# Fitting a helical minibinder to an IS200-like transposase

A tyrosine sits in the middle of this site, offering a ring for nonpolar side chains to lean on and a hydroxyl for hydrogen bonding. It belongs to our target, a transposase IS200-like domain-containing protein from Candidatus Woykebacteria. Every structure and binding effect described here is computed, not measured.

Target sequence: MPYRKEALENDYFYHIFNRGVEKRDIYLENKDYIRFINLIKYYRILGPKIRFSLFNPQTHLIGDSTIVEVVAYCLMPNHFHFILKQSREKGISRFISDVCNSYTRYFNLRYDRVGPLFQGNFKAILIDSEEYLLHLSRYIHLNPHNAYMVSDPKLYQWSSLSEYIGVSNESFCRKEEVLSSFSPTNTYLSFINDYRNYAMSLKSINHLLLED

Starting binder, 93 residues: NEAKNKLLDKIFELEDITLYLWHAAFHEVKDKEVIEMAADILFSLVRLSYAVLDSDDDDGEEGKEELRKQIERFNKIKEKYESFSSKLKELLQ

The predicted pose of the binder on its target:
Amino acid sequence: MPYRKEALENDYFYHIFNRGVEKRDIYLENKDYIRFINLIKYYRILGPKIRFSLFNPQTHLIGDSTIVEVVAYCLMPNHFHFILKQSREKGISRFISDVCNSYTRYFNLRYDRVGPLFQGNFKAILIDSEEYLLHLSRYIHLNPHNAYMVSDPKLYQWSSLSEYIGVSNESFCRKEEVLSSFSPTNTYLSFINDYRNYAMSLKSINHLLLED
Amino acid sequence: NEAKNKLLDKIFELEDITLYLWHAAFHEVKDKEVIEMAADILFSLVRLSYAVLDSDDDDGEEGKEELRKQIERFNKIKEKYESFSSKLKELLQ
Repeated sequence: MPYRKEALENDYFYHIFNRGVEKRDIYLENKDYIRFINLIKYYRILGPKIRFSLFNPQTHLIGDSTIVEVVAYCLMPNHFHFILKQSREKGISRFISDVCNSYTRYFNLRYDRVGPLFQGNFKAILIDSEEYLLHLSRYIHLNPHNAYMVSDPKLYQWSSLSEYIGVSNESFCRKEEVLSSFSPTNTYLSFINDYRNYAMSLKSINHLLLED
Repeated sequence: NEAKNKLLDKIFELEDITLYLWHAAFHEVKDKEVIEMAADILFSLVRLSYAVLDSDDDDGEEGKEELRKQIERFNKIKEKYESFSSKLKELLQ
């Protein structure tokens, strides 16, 4: 049975993720991540679209209504995770299709490749509680650190964590549902750091093994 | 590489299943231990998957031993998953 059986509904939050075909990296250079982020920013907006590659902000207008709100994202070398809120009927499906199809054309041209880049259907899990939303956001933002890509989660450029902690030039994420649970004395960053040291539990175990 | 790809398939499948059950743990059971067991499994699978991806070595003796160690790591995570799954099923009764 497919994991996503029910239709995606407006005003609900979903964990959305997919992987590259054949376990391949889908982002090879910094420019690839930047391209994908620009596609996210472009295709989240409702309205008739020309291809992103032909878009000229000097001569083309974009509306300001959304088909999805991007709550969180993490772009890993061979897969991506989103937390999305659907704003319009079929908004998530349209957004993912537009972003992934546009990116595949870019990637195939850039790396002299043909064929699909992403696995078939994206995966979707309903997020139906604030507690689950908070834990999932932390999981997503900690993925690069737990994969040993960075020594500190703040150092990973290709996730929404930098928006959440106020060090990004980007501001397109809808952060309110997550950040409303935190305060100046109990910050989102401290919430991240509570689990940051999951790899440190391995270090603690190694220390105990040395005592034996 | 076919053995490596089979291991990755198993890792990704277990990660997907665990993500769905993690949601169920929050929605149906709300048991802190079960929620934390699922998180432990998920972080372990993410870490193992990238260790496997980074180890694109040849089929020599070093490569075979590395793969054997990675399969052993996967089996330990699968044992944690079976404990998690059993506890979740018990609590759903």

That tyrosine is the target's Y139, and the binder faces it with its first two helices. A script picks the swaps, always in the binder, and each mutant is built on and compared with the incumbent, the best design so far.

## 1. A39L and F43I

With A39L and F43I, both in helix 2, the mutant comes out far behind in the prediction. In the incumbent, A39 only grazes the target's Y195, while F43 lies against Y139, L142, N146 and Y195. Leucine adds bulk at one position, and isoleucine replaces a flat ring with a branched chain at the other. The mutant has no reliable placement on the target, and neither swap can be blamed individually.

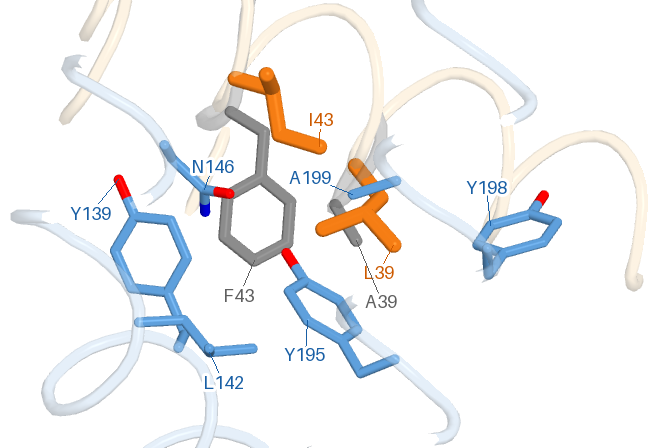
F43I and A39L near target Y139, N146 and Y195, with old side chains gray, new ones orange and target residues blue. In every panel, a dashed line is a polar contact in that particular model; the description keeps to bonds found in a majority of the models.

## 2. E15L

E15L, in helix 1, sharply reduces predicted binding. The glutamate forms a salt bridge with the target's R19 and a hydrogen bond with Y139. Leucine can make neither, and the binder's position becomes uncertain. I infer that this spot needs a polar side chain, probably an acid to meet the arginine.

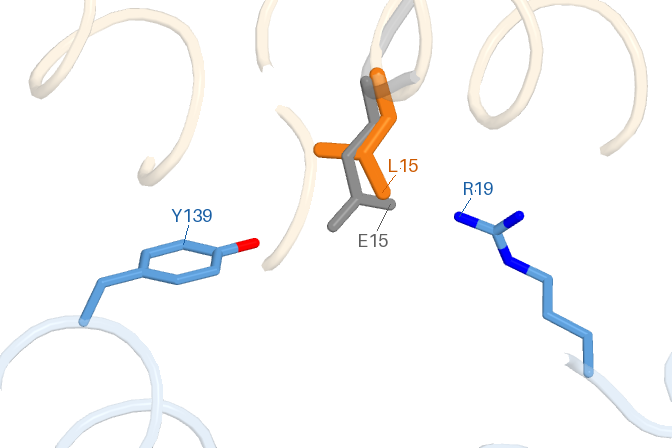
E15L, laid onto the incumbent's pose, with target R19 and Y139.

## 3. V46F

The helix 2 swap V46F ranks far worse. Valine nestles against the target's Y139 and N143, whereas the phenylalanine mutant yields no trustworthy complex. The likely explanation is that the ring needs more room than this part of the interface offers.

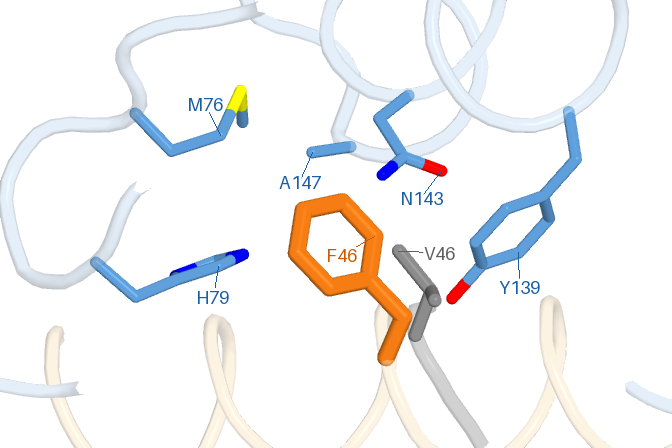
V46F with target Y139, N143, A147 and their neighbors.

## 4. F12M and F26V

Pairing F12M with F26V in helix 1 gives a mutant that is inferior by the score. M12 keeps the phenylalanine's contacts with the target's R19 and K23. V26 still touches Y132 and H135 but no longer reaches E131.

Elsewhere, binder H23 gains a hydrogen bond to the target's H15 and loses one to the L126 backbone, while binder E15 loses its bond to Y139. Removing two rings may loosen the helix's fit, though their separate costs are unknown.

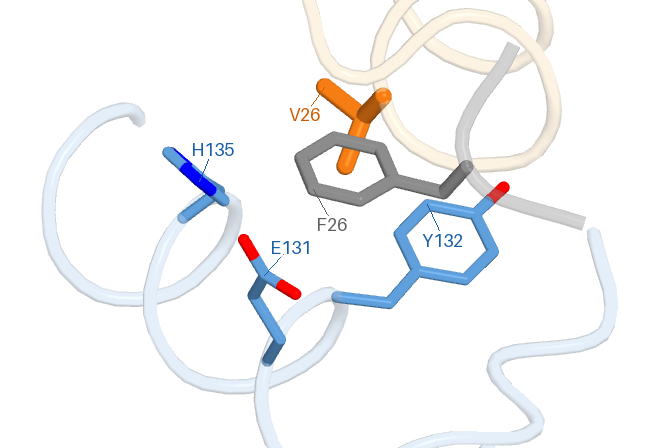
F26V with target E131, Y132 and H135.

## 5. N5S, F26Q and R47Q

The combination of N5S, F26Q and R47Q is expected to be a much weaker binder. In helix 1, N5 merely brushes the target's K23, but F26 covers E131, Y132 and H135. In helix 2, R47 rests against the target's Y148 and hydrogen-bonds to it. The glutamines remove an aromatic surface and a long cationic side chain, and no dependable binding mode remains. Either loss could matter.

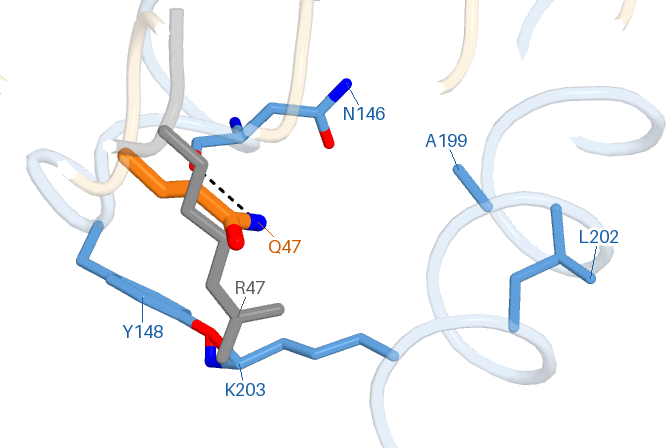
R47Q with target N146, Y148 and surrounding residues.

## 6. F26L

F26L alone comes out behind in the prediction. Like valine, leucine holds on to the target's Y132 and H135 and gives up E131. Since leucine is still hydrophobic, the result suggests that shape matters too: a broad, flat ring probably suits those two aromatic neighbors better.

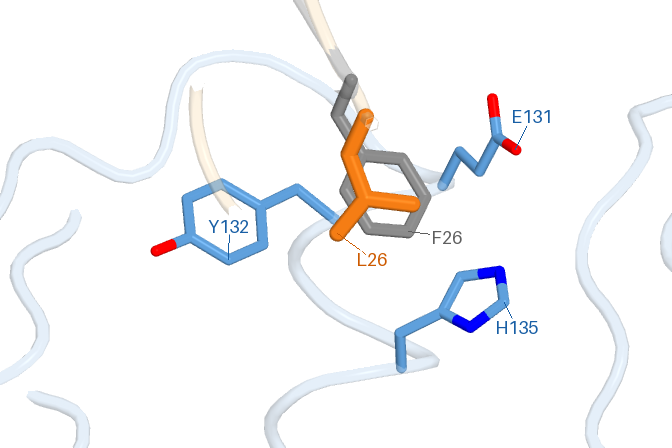
F26L with target E131, Y132 and H135.

## 7. V46T

V46T improves predicted binding and becomes the incumbent. Threonine is about the size of valine, with a hydroxyl replacing one methyl. Its contact shifts from the target's Y139 and N143 to A147, and binder A39 settles against Y195. No new hydrogen bond appears for T46, so the contacts do not fully explain the gain. Together with V46F, this suggests a position suited to something compact.

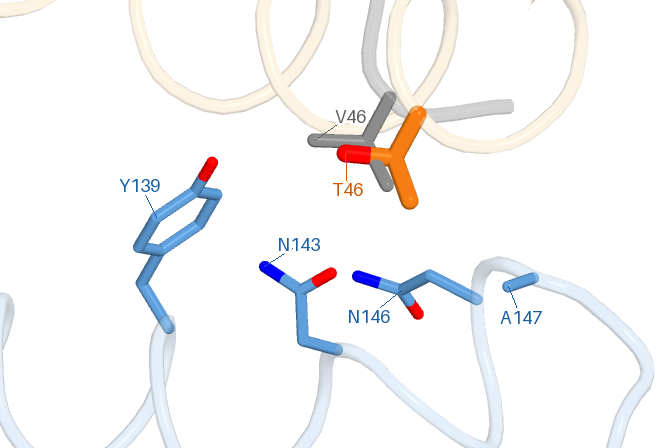
V46T with target Y139, N143, N146 and A147.

## 8. Y20F, W22F and T46S

Y20F, W22F and T46S together rank far worse. In the incumbent, Y20 touches the target's I125, W22 spreads over H135, L136 and Y139, and T46 meets A147. Each swap looks conservative, but each trims something: a hydroxyl, part of a ring system, a methyl. The mutant cannot be placed with confidence. Losing the tryptophan's broad face is a plausible cause, though it is not tested alone.

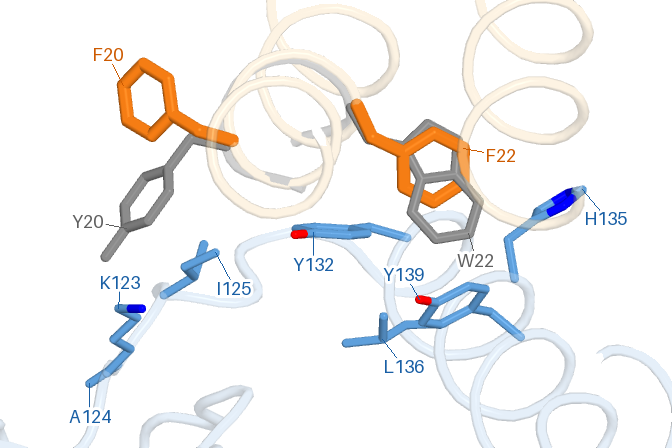
W22F and Y20F with target I125, H135, L136, Y139 and nearby residues.

## 9. F43N

With F43N, predicted binding is reduced. In this incumbent, the phenylalanine's steady partner is the target's N146. Asparagine touches both N146 and Y195 and hydrogen-bonds to each, which looks like an upgrade, so the contacts do not account for the outcome. One possibility is that the new bonds fail to repay the cost of stripping water from an amide.

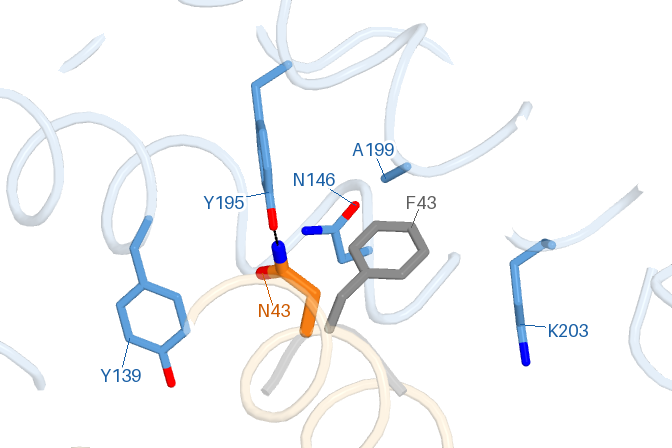
F43N with target Y139, N146, Y195 and their neighbors.

## 10. H23R, H27S and F43N

The mutant carrying H23R, H27S and F43N comes out ahead in the prediction, and all three swaps go forward. In helix 1, H23 hydrogen-bonds to the target's D128 and the L126 backbone. R23 instead forms a salt bridge with D128 while lying along I125, L126 and Y132. S27 keeps the histidine's hydrogen bond to D128 with less bulk, and N43 bonds to N146.

Arginine suits an acid beside a nonpolar patch because it has a charged tip on a long stem. Since F43N ranks worse alone, the gain probably comes from the helix 1 pair or its interplay with N43.

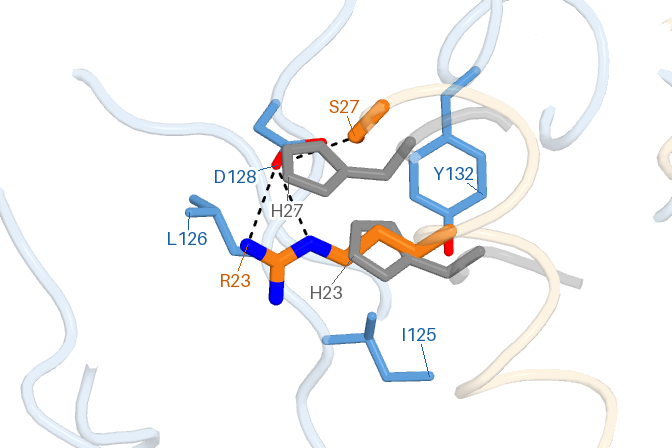
H23R and H27S with target I125, L126, D128 and Y132.

## 11. Y20K, F26L and K76G

Y20K, F26L and K76G make a mutant that ranks worse. K20 leans on the target's I125, which the tyrosine now only skims, and binder S27 gains a hydrogen bond to S129. L26 keeps all the phenylalanine's partners this time, including E131. Binder position 76, in helix 3, has no lasting target contact before or after.

The contacts leave this drop unexplained. F26L already carries a penalty on its own, and glycine tends to destabilize helices, so both are suspects.

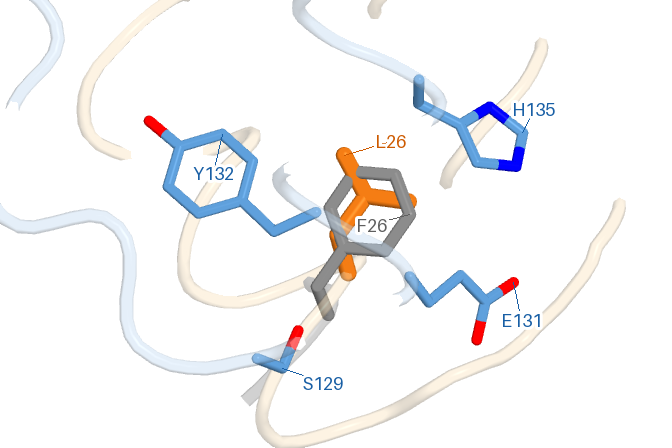
F26L with target S129, E131, Y132 and H135.

## 12. I17W

I17W leaves predicted binding essentially unchanged, so the incumbent stays. This helix 1 isoleucine has no persistent partner in the current pose. Tryptophan reaches the target's M1 and P2, and binder Y20 also picks up M1. Chain ends are often mobile, which may be why covering this one earns so little.

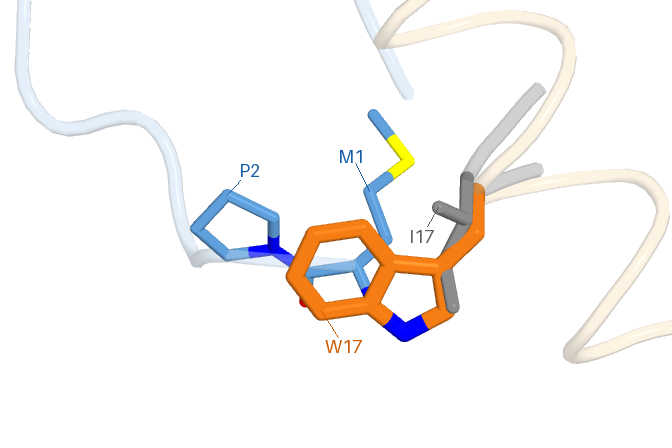
I17W with target M1 and P2.

## 13. I17W and A39L

Combining I17W with A39L is superior by the score, and both swaps join the incumbent. W17 again meets the target's M1 and P2. A39 touches Y195 and hydrogen-bonds to it through the backbone; L39 drops that bond but offers the ring a larger nonpolar surface. The mutant gains despite also losing hydrogen bonds from binder E15 to Y139 and from binder Y50 to H79.

Because I17W alone is neutral, A39L appears to make the difference, at least alongside W17. The first mutant's setback may therefore reflect F43I or its different background.

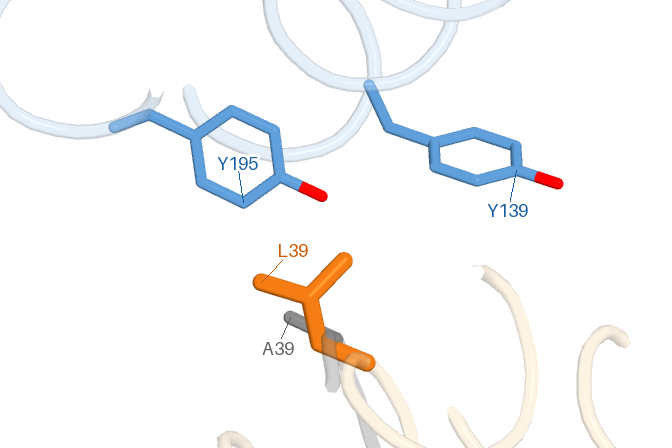
A39L with target Y139 and Y195.

## 14. L42Y and K76T

Predicted binding falls steeply with L42Y and K76T. In helix 2, Y42 keeps the leucine's contact with the target's Y139 and adds a hydrogen bond to it. T76 loses the lysine's faint contact with D212. Meanwhile, binder R23 loses close packing with L126 and D128, and N43 loses its bond to N146. The larger ring may disturb the surrounding fit, although K76T could contribute.

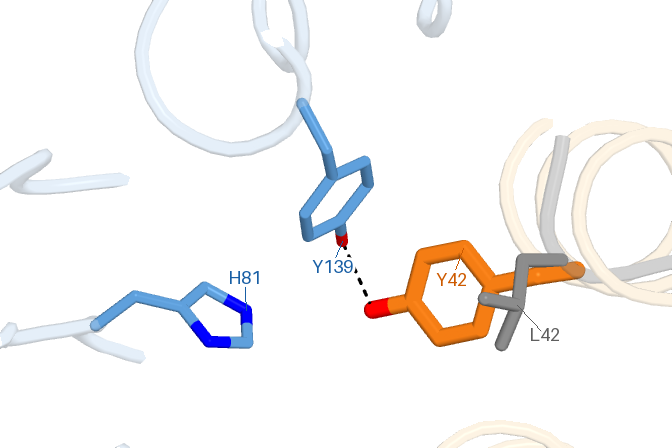
L42Y with target H81 and Y139.

## 15. L8D, D16N and N43S

L8D, D16N and N43S put the mutant far behind in the prediction. Neutral N16 still touches the target's M1 but loses the aspartate's salt bridges to R19 and K123. D8 keeps the leucine's contact with K23 and pairs with R19, as does binder D9, which gives up its bridge to K23. Binder E15 loses its own bridge to R19. S43 is apparently too short for the asparagine's bonds to N146 and Y195.

My reading is that an acid elsewhere on helix 1 cannot replace the original charge network, but the swaps are not separated.

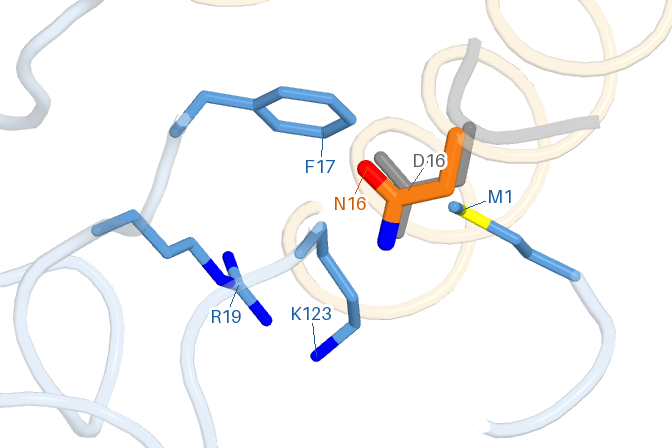
D16N with target M1, F17, R19 and K123.

## 16. Y20F, S44D and R47D

Y20F, S44D and R47D together are expected to give a far weaker binder. In the incumbent, Y20 touches the target's M1 and P2, S44 has no regular partner, and R47 hydrogen-bonds to Y148 and the N146 backbone. Aspartate lacks the arginine's reach and donor groups, and the two new acids make helix 2 more negative. No convincing complex emerges. R47D is my main suspect, though it is not isolated.

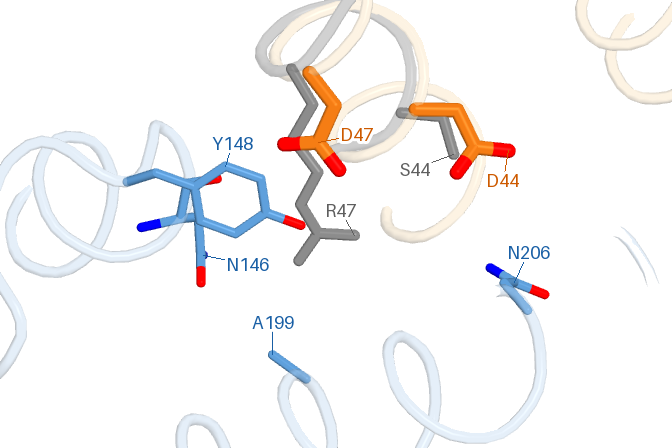
R47D and S44D, laid onto the incumbent's pose, with target N146, Y148, A199 and N206.

## What this target wants

The best design is mutant 13, carrying I17W, H23R, H27S, A39L, F43N and V46T. It ranks far better than the start and has a confidently predicted interface.

Final binder: NEAKNKLLDKIFELEDWTLYLWRAAFSEVKDKEVIEMALDILNSLTRLSYAVLDSDDDDGEEGKEELRKQIERFNKIKEKYESFSSKLKELLQ

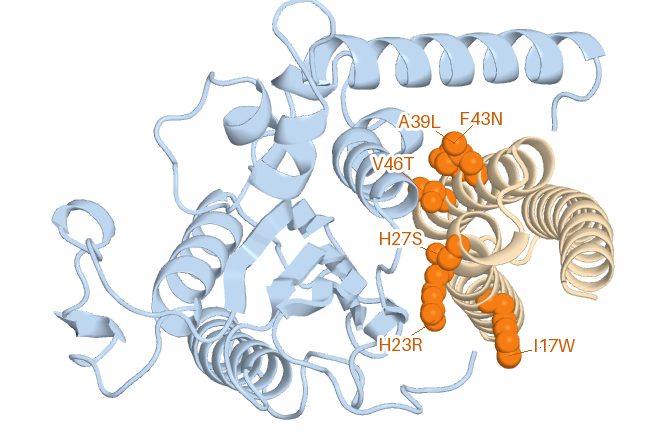
The final complex, with the target pale blue, the binder pale orange and side chains that differ from the start as orange spheres.

On binder helix 1, the predictions favor acids at 15 and 16 facing the target's R19 and K123, then large aromatics at 22 and 26 along the helix bearing H135 and Y139. Single swaps support E15 and F26; the case for D16 and W22 rests on combined ones. R23 and S27 suit the target's D128 as a pair, while W17 adds little alone.

On binder helix 2, they favor leucine at 39 against the target's Y195, compact threonine at 46 by A147 and, less certainly, leucine at 42 against Y139 and a long hydrogen-bond donor at 47 by Y148. N43 is carried along without evidence that it helps by itself.

The changes to avoid, by these predictions, are neutralizing the helix 1 acids, shrinking the aromatics at 22 and 26, shortening R47, and putting bulky rings at 46 or probably 42. An extra hydrogen bond is no guarantee of a better rank, so check what the rest of the interface gives up for it.